# Fitting a nanobody to a phage head-tail connector protein

A histidine at the end of a helix marks this site on the target, a phage head-tail connector protein from Bacillales. The starting nanobody meets it with both CDR1 and CDR3, while CDR2 lies against the aspartate next door.

Target sequence: MISNEILEDFKRRLRITHSSENEMITSLLEQSYADIQYKCGHFNLDENIRGKELVLERTRYLYHDAIEYFEERFVNQIHSLGIELSVNGSDDNDTSQLQT

Starting binder: QLQLVESGGGLVQAGGSMRLSCAASGFTSINEMGWHRQAPGKQRELVAKINSGGTYYDDSVKGRFTISRDNTKNTVYLQMNSLKVEDTAVYYCAAIDLSGLELYDYWGQGTQVTVSS

The two are predicted to dock like this:
């Protein structure tokens, strides 16, 4: 689920130019994507800027073995994404509630 | 006030050994320390890093270089064995400092390592 574009975006953010950690970083990105979606709701990484930022920042904290500080640092952004996805999901649910 | 100071660089013959040191001063909560290198005309690359989760080595140095850290002195070391001409580069110490809840990058000025054949 993690595209090469997302992997390269993360590497650019951290100024990583080698490829020897690509598999490990992809795994960290996958872990972060799953965790943010668990906390906030489902979203597409390529289409949600807030979600993407949280995934990249969570992965940066993981990469530096500092994950225990991530949630408190980003509590407001996590909350905002959760609200955003709930409201958008409610809009989608309005369509679903019309019972297609 | 916050400083990373590298030492131990210089000239060494291929097959030889060298030990780099990096002393961090003014820091109270360094989360990670490591070494990067930049050869002329190339991009800076990670060589090795150490944090509470363990150590990482670039494949090009694995088995030849050893990173270690003295947490009581906030000092990181790079033991470089079986040196090759391609190890020639400026070696930079790096630290990831956790201040409050934010991660910050700090870099040293670099030390030249030259491996002659």
């Amino acid at each position: 689920m993690i595209s090469n574009e997302i992997l390269e975006d993360f590497k650019r953010r951290l100024r990583i130019t080698h490829s020897s950690e690509n598999e490990m970083i992809t795994s960290l990105l996958e872990q972060s994507y799953a965790d943010i979606q668990y906390k906030c709701g489902h979203f597409n990484l390529d289409e949600n800027i807030r979600g993407k930022e949280l995934v990249l920042e969570r992965t940066r904290y993981l990469y530096h073995d500092a994950i225990e500080y991530f949630e408190e640092r980003f509590v407001n952004q996590i909350h905002s994404l959760g609200i955003e996805l709930s409201v958008n999901g409610s809009d989608d649910n309005d369509t679903s509630q019309l019972q297609t | 006030q916050l400083q990373l100071v590298e030492s131990g660089g210089g000239l060494v013959q291929a097959g030889g050994s060298m030990r780099l040191s990096c002393a961090a001063s003014g820091f109270t909560s360094i989360n990670e320390m490591g070494w990067h290198r930049q050869a002329p005309g190339k991009q800076r690359e990670l060589v090795a890093k150490i944090n509470s989760g363990g150590t990482y080595y670039d494949d090009s140095v694995k088995g030849r270089f050893t990173i270690s850290r003295d947490n009581t002195k906030n000092t990181v070391y790079l033991q470089m064995n079986s040196l090759k001409v391609e190890d020639t580069a400026v070696y930079y110490c790096a630290a990831i400092d956790l201040s409050g809840l934010e991660l910050y990058d700090y870099w040293g000025q670099g030390t030249q390592v030259t491996v002659s054949s």

Every structure and binding outcome here is computed, and none is measured. Numbering runs sequentially along each chain, following no antibody scheme. Each step makes substitutions in the parent sequence, the best binder so far, and is compared with it.

## 1. Asn51→His/Ile96→Trp

Binder Asn51 rests on target Asp65, and binder Ile96 on that histidine, His64. Say we engineer Asn51→His/Ile96→Trp: gain, loss, or no real change in binding?

A large predicted loss. His51 hydrogen-bonds to Asp65 and Trp96 still meets His64, but binder Leu103 leaves target Ala66. The bulky tryptophan may crowd CDR3.

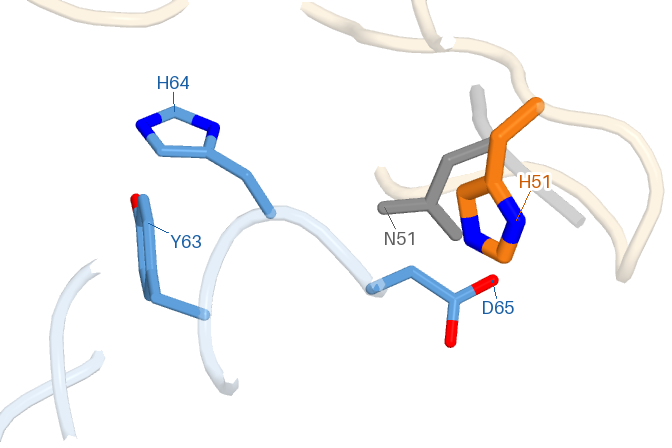
Asn51→His, old side chain gray and new orange, with target Tyr63, His64 and Asp65 in blue. In every panel, a dashed line is a polar contact in that particular model; only those that persist from model to model count as bonds in the text.

## 2. Ile96→Asn/Leu101→Val

Binder Ile96 touches target His64, while Leu101 lies across target Tyr69, Glu72 and Arg73. Does Ile96→Asn/Leu101→Val improve on the parent sequence?

No, predicted binding declines sharply. Asn96 hydrogen-bonds to His64 and Val101 keeps the leucine's partners, but binder Glu102 loses its salt bridge to target Arg60. The new bond may not repay the cost of stripping water from an amide.

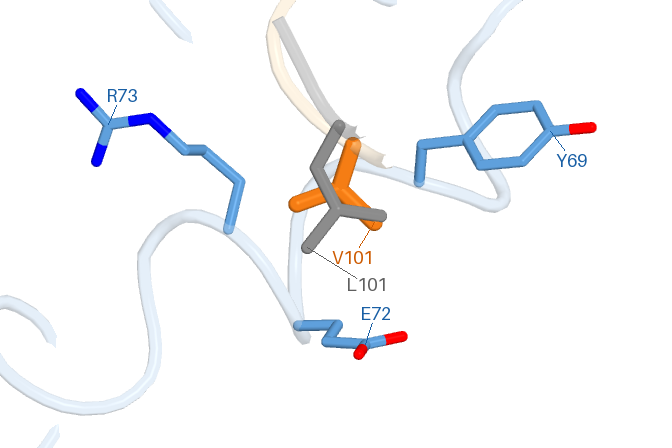
Leu101→Val beside target Tyr69, Glu72 and Arg73.

## 3. Asn31→Phe/Ile96→Asn

In CDR1, Asn31 hydrogen-bonds to the backbone of target His64, the residue Ile96 leans on. True or false: Asn31→Phe/Ile96→Asn changes binding very little.

False; modelled binding deteriorates greatly. Phe31 trades the backbone bond for contact with target Tyr69, and Asn96 again bonds to His64. Suspicion falls on a polar residue at 96, though it is never tested alone.

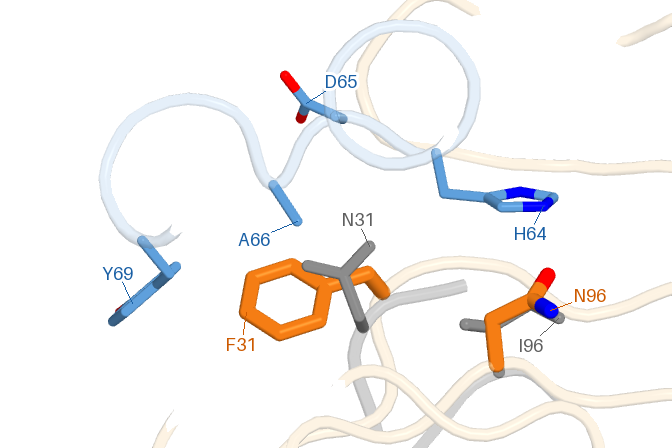
Asn31→Phe/Ile96→Asn with target His64, Asp65, Ala66 and Tyr69.

## 4. Tyr56→Arg/Asp58→Thr

In CDR2, Tyr56 sits against target Glu21, and Asp58 hydrogen-bonds to target Ser20. What happens when the binder carries Tyr56→Arg/Asp58→Thr?

Predicted binding improves, and this becomes the parent sequence. Arg56 forms a salt bridge with Glu21, while Thr58 only grazes Ser20. Adding a positive charge and removing a negative one plausibly both suit the glutamate's neighbourhood.

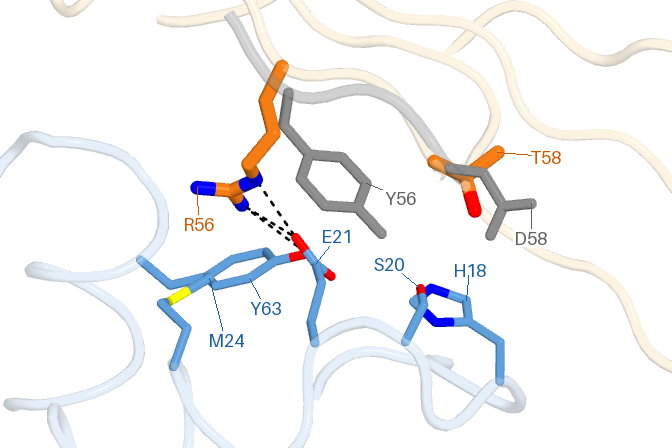
Tyr56→Arg/Asp58→Thr with target His18, Ser20 and Glu21.

## 5. Lys49→Tyr/Leu103→Ala

Binder Lys49 bonds to the backbone of target Tyr63. In CDR3, Leu103 nestles among target Tyr61, His64 and Ala66, its backbone bonded to Arg60. Suppose we make Lys49→Tyr/Leu103→Ala: gain, loss, or neither?

A large computed loss. No reliable pose emerges, so the new contacts are unknown. Alanine is probably too short to fill the leucine's place, and tyrosine may fit poorly where lysine does.

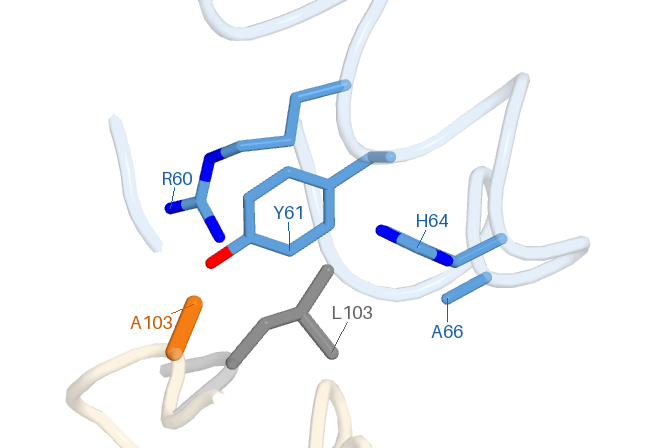
Leu103→Ala laid onto the parent's pose, with target Arg60, Tyr61, His64 and Ala66.

## 6. Leu98→Ala/Leu101→Ile

Both of these CDR3 leucines cover target Tyr69, and Leu101 also reaches target Glu72 and Arg73. Is Leu98→Ala/Leu101→Ile a better binder than the parent sequence?

No, predicted binding falls steeply, and the binder cannot be placed with confidence. Alanine removes nonpolar surface and isoleucine branches closer to the backbone, so either could spoil the fit around the ring.

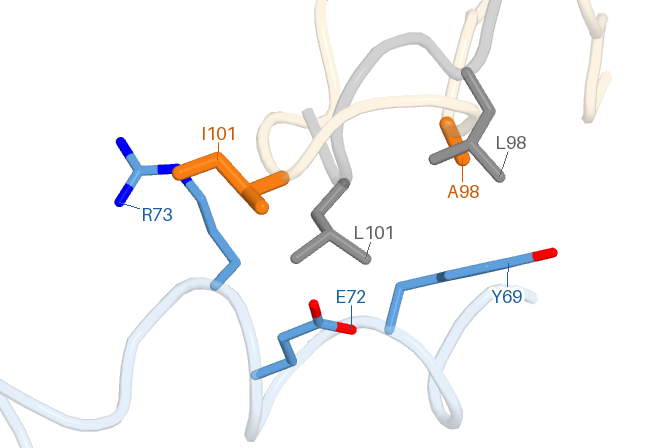
Leu98→Ala/Leu101→Ile near target Tyr69, Glu72 and Arg73.

## 7. Gly53→Arg/Glu102→Pro

Binder Gly53 brushes target Asp65, while Glu102 pairs with target Arg60 and Arg73, close to the like-charged Glu57. True or false: Gly53→Arg/Glu102→Pro makes little difference.

False; computed binding is far weaker, with no dependable pose. Proline removes the charge and restricts the CDR3 backbone, a plausible cause, though this step cannot separate the substitutions.

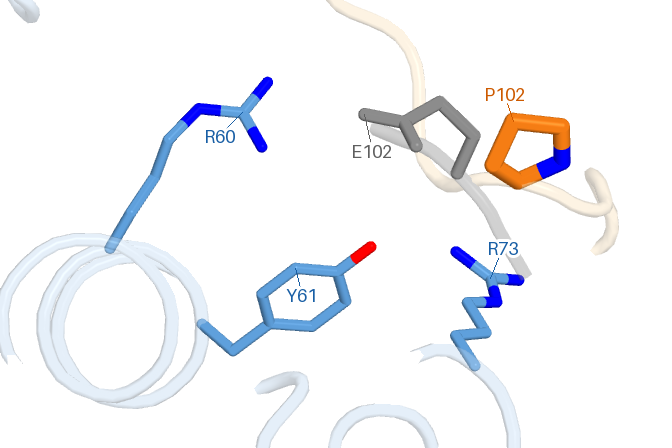
Glu102→Pro with target Arg60, Tyr61 and Arg73.

## 8. Leu98→Asp/Leu103→Ile

Binder Leu98 rests on target Tyr69, and Leu103 on target Tyr61, His64 and Ala66. What does Leu98→Asp/Leu103→Ile do to binding?

It is expected to deteriorate badly, and the pose is uncertain. A carboxylate is probably a poor partner for the aromatic surface, and isoleucine may not match leucine's shape.

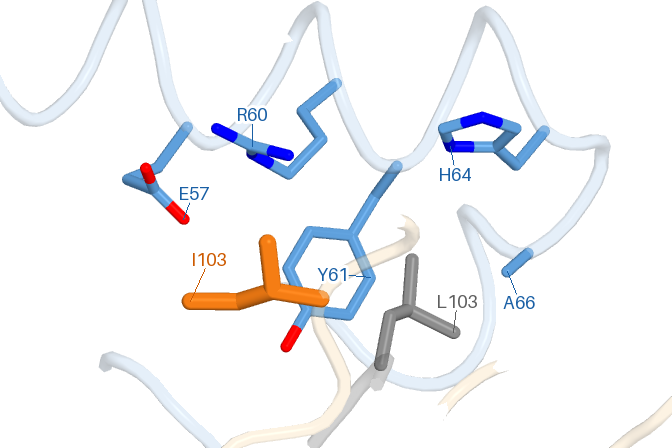
Leu103→Ile among target Arg60, Tyr61, His64 and Ala66.

## 9. Asn31→Arg/Gly53→Arg

Binder Asn31 bonds to the backbone of target His64, and Gly53 scarcely reaches target Asp65. Say we introduce Asn31→Arg/Gly53→Arg: gain, loss, or no real change?

A predicted gain, and both are carried forward. Arg31 lies along His64 and bonds to the Asp65 backbone. Arg53 forms a salt bridge with target Glu21, rests against Met24 and Tyr63, and bonds to the Tyr63 backbone. Arginine seems to supply both a long stem for packing and a charged tip for distant oxygens.

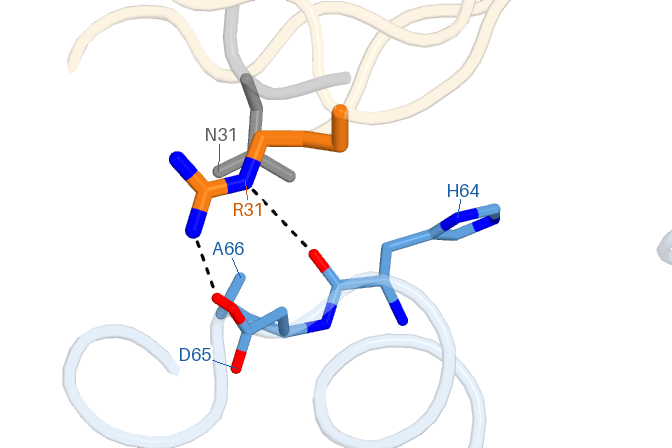
Asn31→Arg beside target His64, Asp65 and Ala66.

## 10. Arg31→Tyr/Glu32→Met

Binder Arg31 and Glu32 both touch target His64, and the arginine bonds to the Asp65 backbone. Does Arg31→Tyr/Glu32→Met improve binding?

No, modelled binding declines greatly. Tyr31 keeps the backbone bond, but Met32 hardly meets His64. The pose shifts, and binder Arg53 loses target Glu21 and Met24, suggesting that changes in CDR1 can dislodge CDR2.

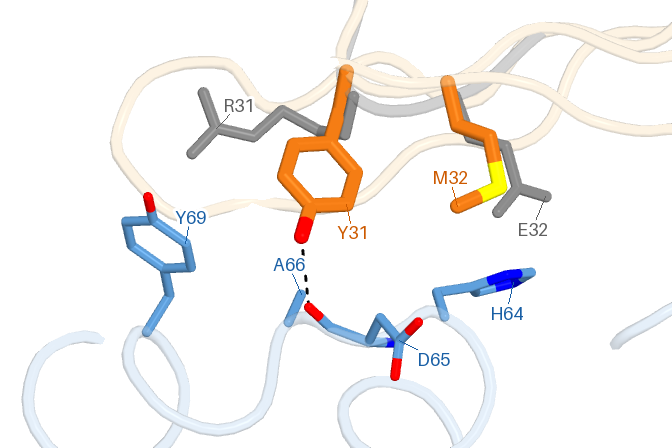
Arg31→Tyr/Glu32→Met, the old binder laid onto the new pose, with target His64, Asp65 and Ala66.

## 11. Arg53→Ile/Glu102→Val

Binder Arg53 spans target Glu21, Met24 and Tyr63, and Glu102 pairs with target Arg73. True or false: Arg53→Ile/Glu102→Val leaves binding about level.

False; predicted binding drops a long way. Ile53 finds no lasting partner, and Val102 touches Arg73 without a charge to offer. The missing salt bridges are a likely reason.

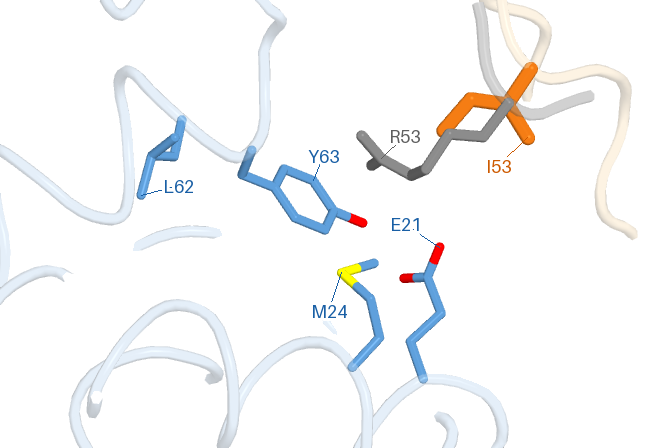
Arg53→Ile with target Glu21, Met24 and Tyr63.

## 12. Arg56→Tyr/Ile96→Val

Binder Arg56 has a salt bridge to target Glu21, and Ile96 rests on target His64. What happens with Arg56→Tyr/Ile96→Val?

Computed binding improves, giving a new parent sequence. The restored Tyr56 lies against target His18 and Glu21 and hydrogen-bonds to the latter, while Val96 stays on His64. With binder Arg53 now pairing with Glu21, another arginine may be redundant, though the smaller valine could also be responsible.

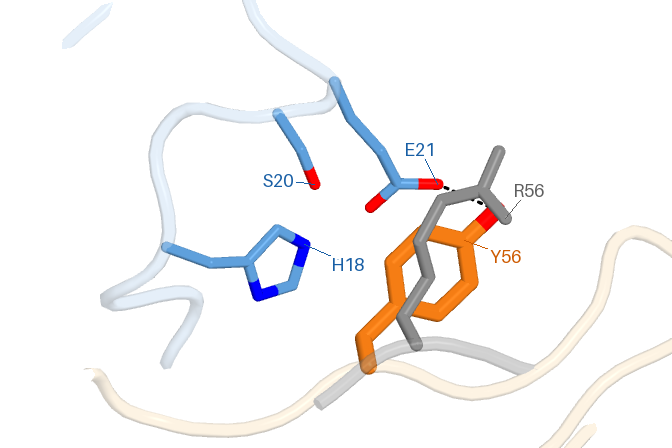
Arg56→Tyr beside target His18, Ser20 and Glu21.

## 13. Arg31→Tyr/Leu101→Gly

Binder Arg31 bonds to the target backbone at His64 and Asp65, and Leu101 covers target Tyr69, Glu72 and Arg73. Suppose we build Arg31→Tyr/Leu101→Gly: gain, loss, or neither?

A large predicted loss, with no trustworthy pose. Glycine removes the leucine's packing surface and may loosen CDR3, and the tyrosine may add to the damage.

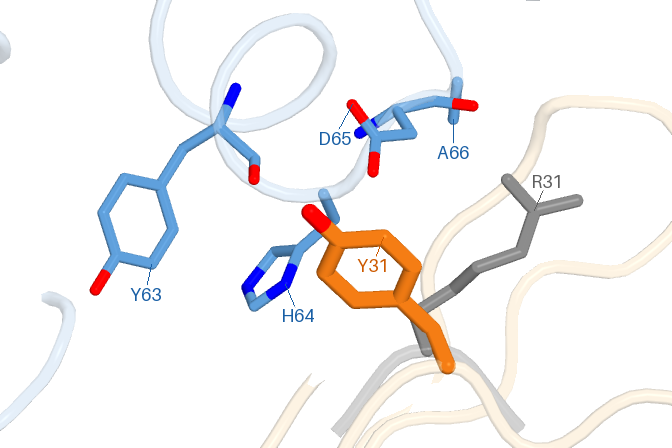
Arg31→Tyr laid onto the parent's pose, with target His64, Asp65 and Ala66.

## 14. Arg31→Asn/Arg53→Gly

Binder Arg31 holds target His64 and Asp65, while Arg53 reaches target Glu21, Met24 and Tyr63. Does returning to the starting residues, Arg31→Asn/Arg53→Gly, improve binding?

No, predicted binding declines sharply. Asn31 retains only the bond to the His64 backbone, and Gly53 merely skims Asp65. This mirrors step 9 and supports the arginines as a pair, without showing which matters more.

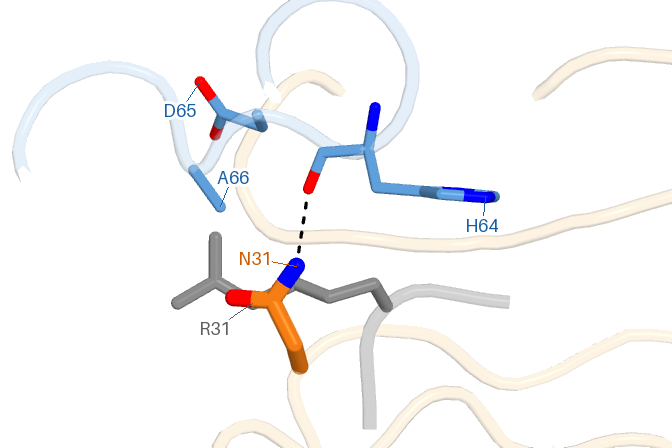
Arg31→Asn with target His64, Asp65 and Ala66.

## 15. Tyr56→Phe/Leu98→Tyr

Binder Tyr56 touches target His18 and hydrogen-bonds to Glu21, while Leu98 sits on target Ala66 and Tyr69. True or false: Tyr56→Phe/Leu98→Tyr changes binding very little.

False; modelled binding is much worse. Phe56 loses Glu21 and only brushes target His18 and Ser20, while Tyr98 keeps Tyr69 but leaves Ala66. The hydroxyl at 56 may anchor that ring, and a ring at 98 may be too bulky.

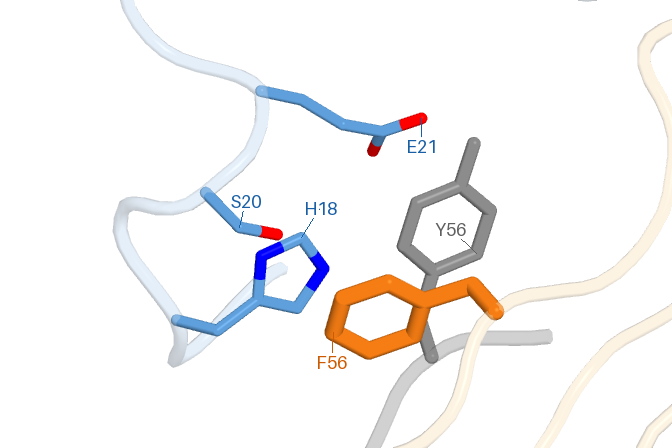
Tyr56→Phe near target His18, Ser20 and Glu21.

## 16. Arg31→Met/Arg53→Tyr

Binder Arg31 bonds to the target backbone at His64 and Asp65, and Arg53 engages target Glu21, Met24 and Tyr63. What follows from Arg31→Met/Arg53→Tyr?

Binding is expected to weaken greatly. Met31 makes only glancing contact, and Tyr53 bonds to Asp65 in place of the arginine's partners. Size apparently cannot replace arginine's charge and hydrogen-bond donors.

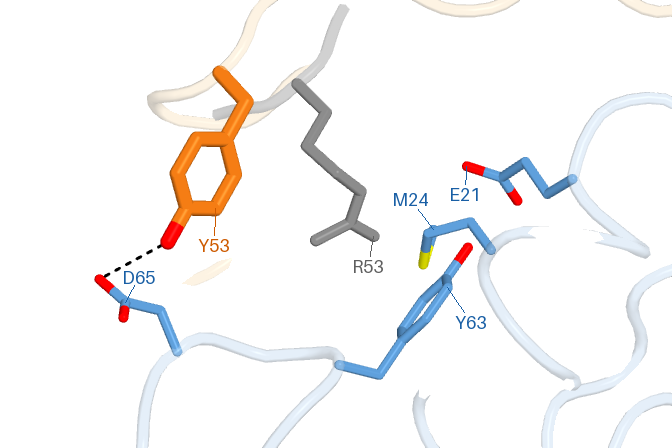
Arg53→Tyr with target Glu21, Met24, Tyr63 and Asp65.

## 17. Tyr56→Gly/Glu102→Asp

Binder Tyr56 lies on target His18 and Glu21, and Glu102 pairs with target Arg73. Say we engineer Tyr56→Gly/Glu102→Asp: gain, loss, or no real change?

A predicted loss, clear but milder than the earlier ones. Asp102 keeps the salt bridge, whereas Gly56 hardly reaches His18 and binder Arg53 loses its bridge to Glu21. The tyrosine may help organize that corner of the interface.

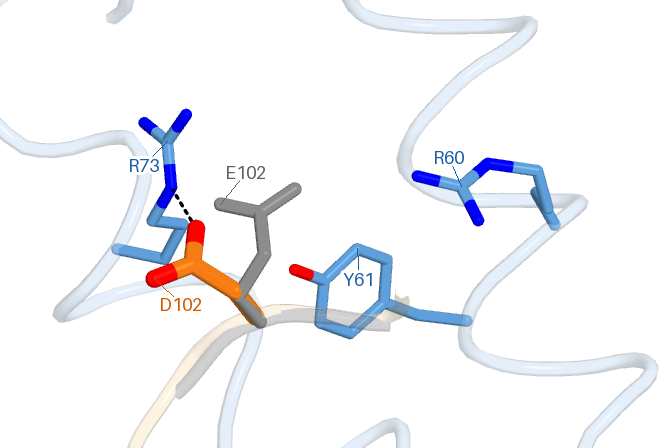
Glu102→Asp beside target Arg60, Tyr61 and Arg73.

## 18. Arg31→Tyr/Leu98→Phe

Binder Arg31 meets target His64 and Asp65, and Leu98 meets target Ala66 and Tyr69. Does Arg31→Tyr/Leu98→Phe improve on the parent sequence?

No, computed binding falls steeply, leaving no reliable contacts to explain why. Rigid rings may suit neither position, in keeping with the earlier aromatic substitutions at both.

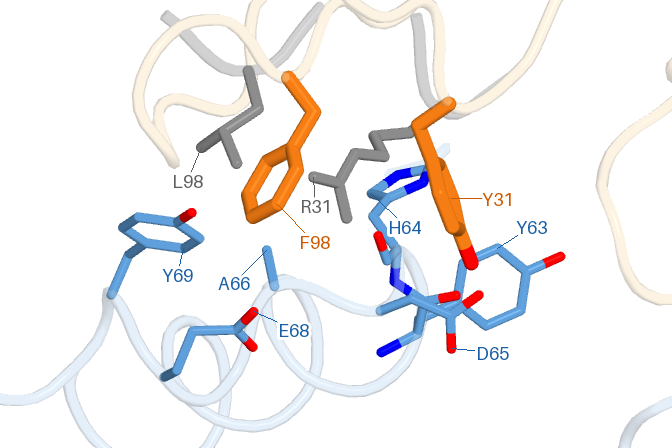
Arg31→Tyr/Leu98→Phe laid onto the parent's pose, with target His64, Asp65, Ala66 and Tyr69.

## What this target wants from a binder

The best design comes from step 12. It differs from the start by Asn31→Arg/Gly53→Arg/Asp58→Thr/Ile96→Val and is predicted to bind far better, with a confidently modelled interface.

Final binder: QLQLVESGGGLVQAGGSMRLSCAASGFTSIREMGWHRQAPGKQRELVAKINSRGTYYTDSVKGRFTISRDNTKNTVYLQMNSLKVEDTAVYYCAAVDLSGLELYDYWGQGTQVTVSS

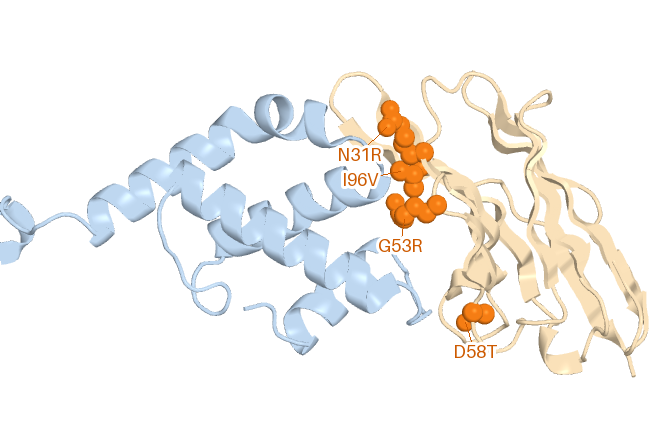
The final complex, target pale blue and binder pale orange, with side chains that differ from the start as orange spheres.

Because substitutions always come in pairs here, preferences at single positions are inferences. In CDR3, the predictions favor aliphatic side chains: a compact valine at 96 against target His64, and leucines at 98, 101 and 103 over the surface formed by target Tyr61, His64, Ala66 and Tyr69. They also favor an acidic residue at binder position 102, facing target Arg73.

In CDR1 and CDR2, they favor long hydrogen-bond donors: Arg31 for the target backbone at His64 and Asp65, and Arg53 for target Glu21, Met24 and Tyr63. Binder Lys49 and Tyr56, with its hydroxyl, complete the group around Glu21, and neutral Thr58 bonds to target Thr17.

The predictions argue against aromatic rings at binder positions 31 and 98, a bulky or polar residue at 96, shortening or reshaping the CDR3 leucines, and removing the charge at 53 or 102. A new hydrogen bond is not enough to recommend a substitution, since several variants gain one and are still predicted to bind far worse.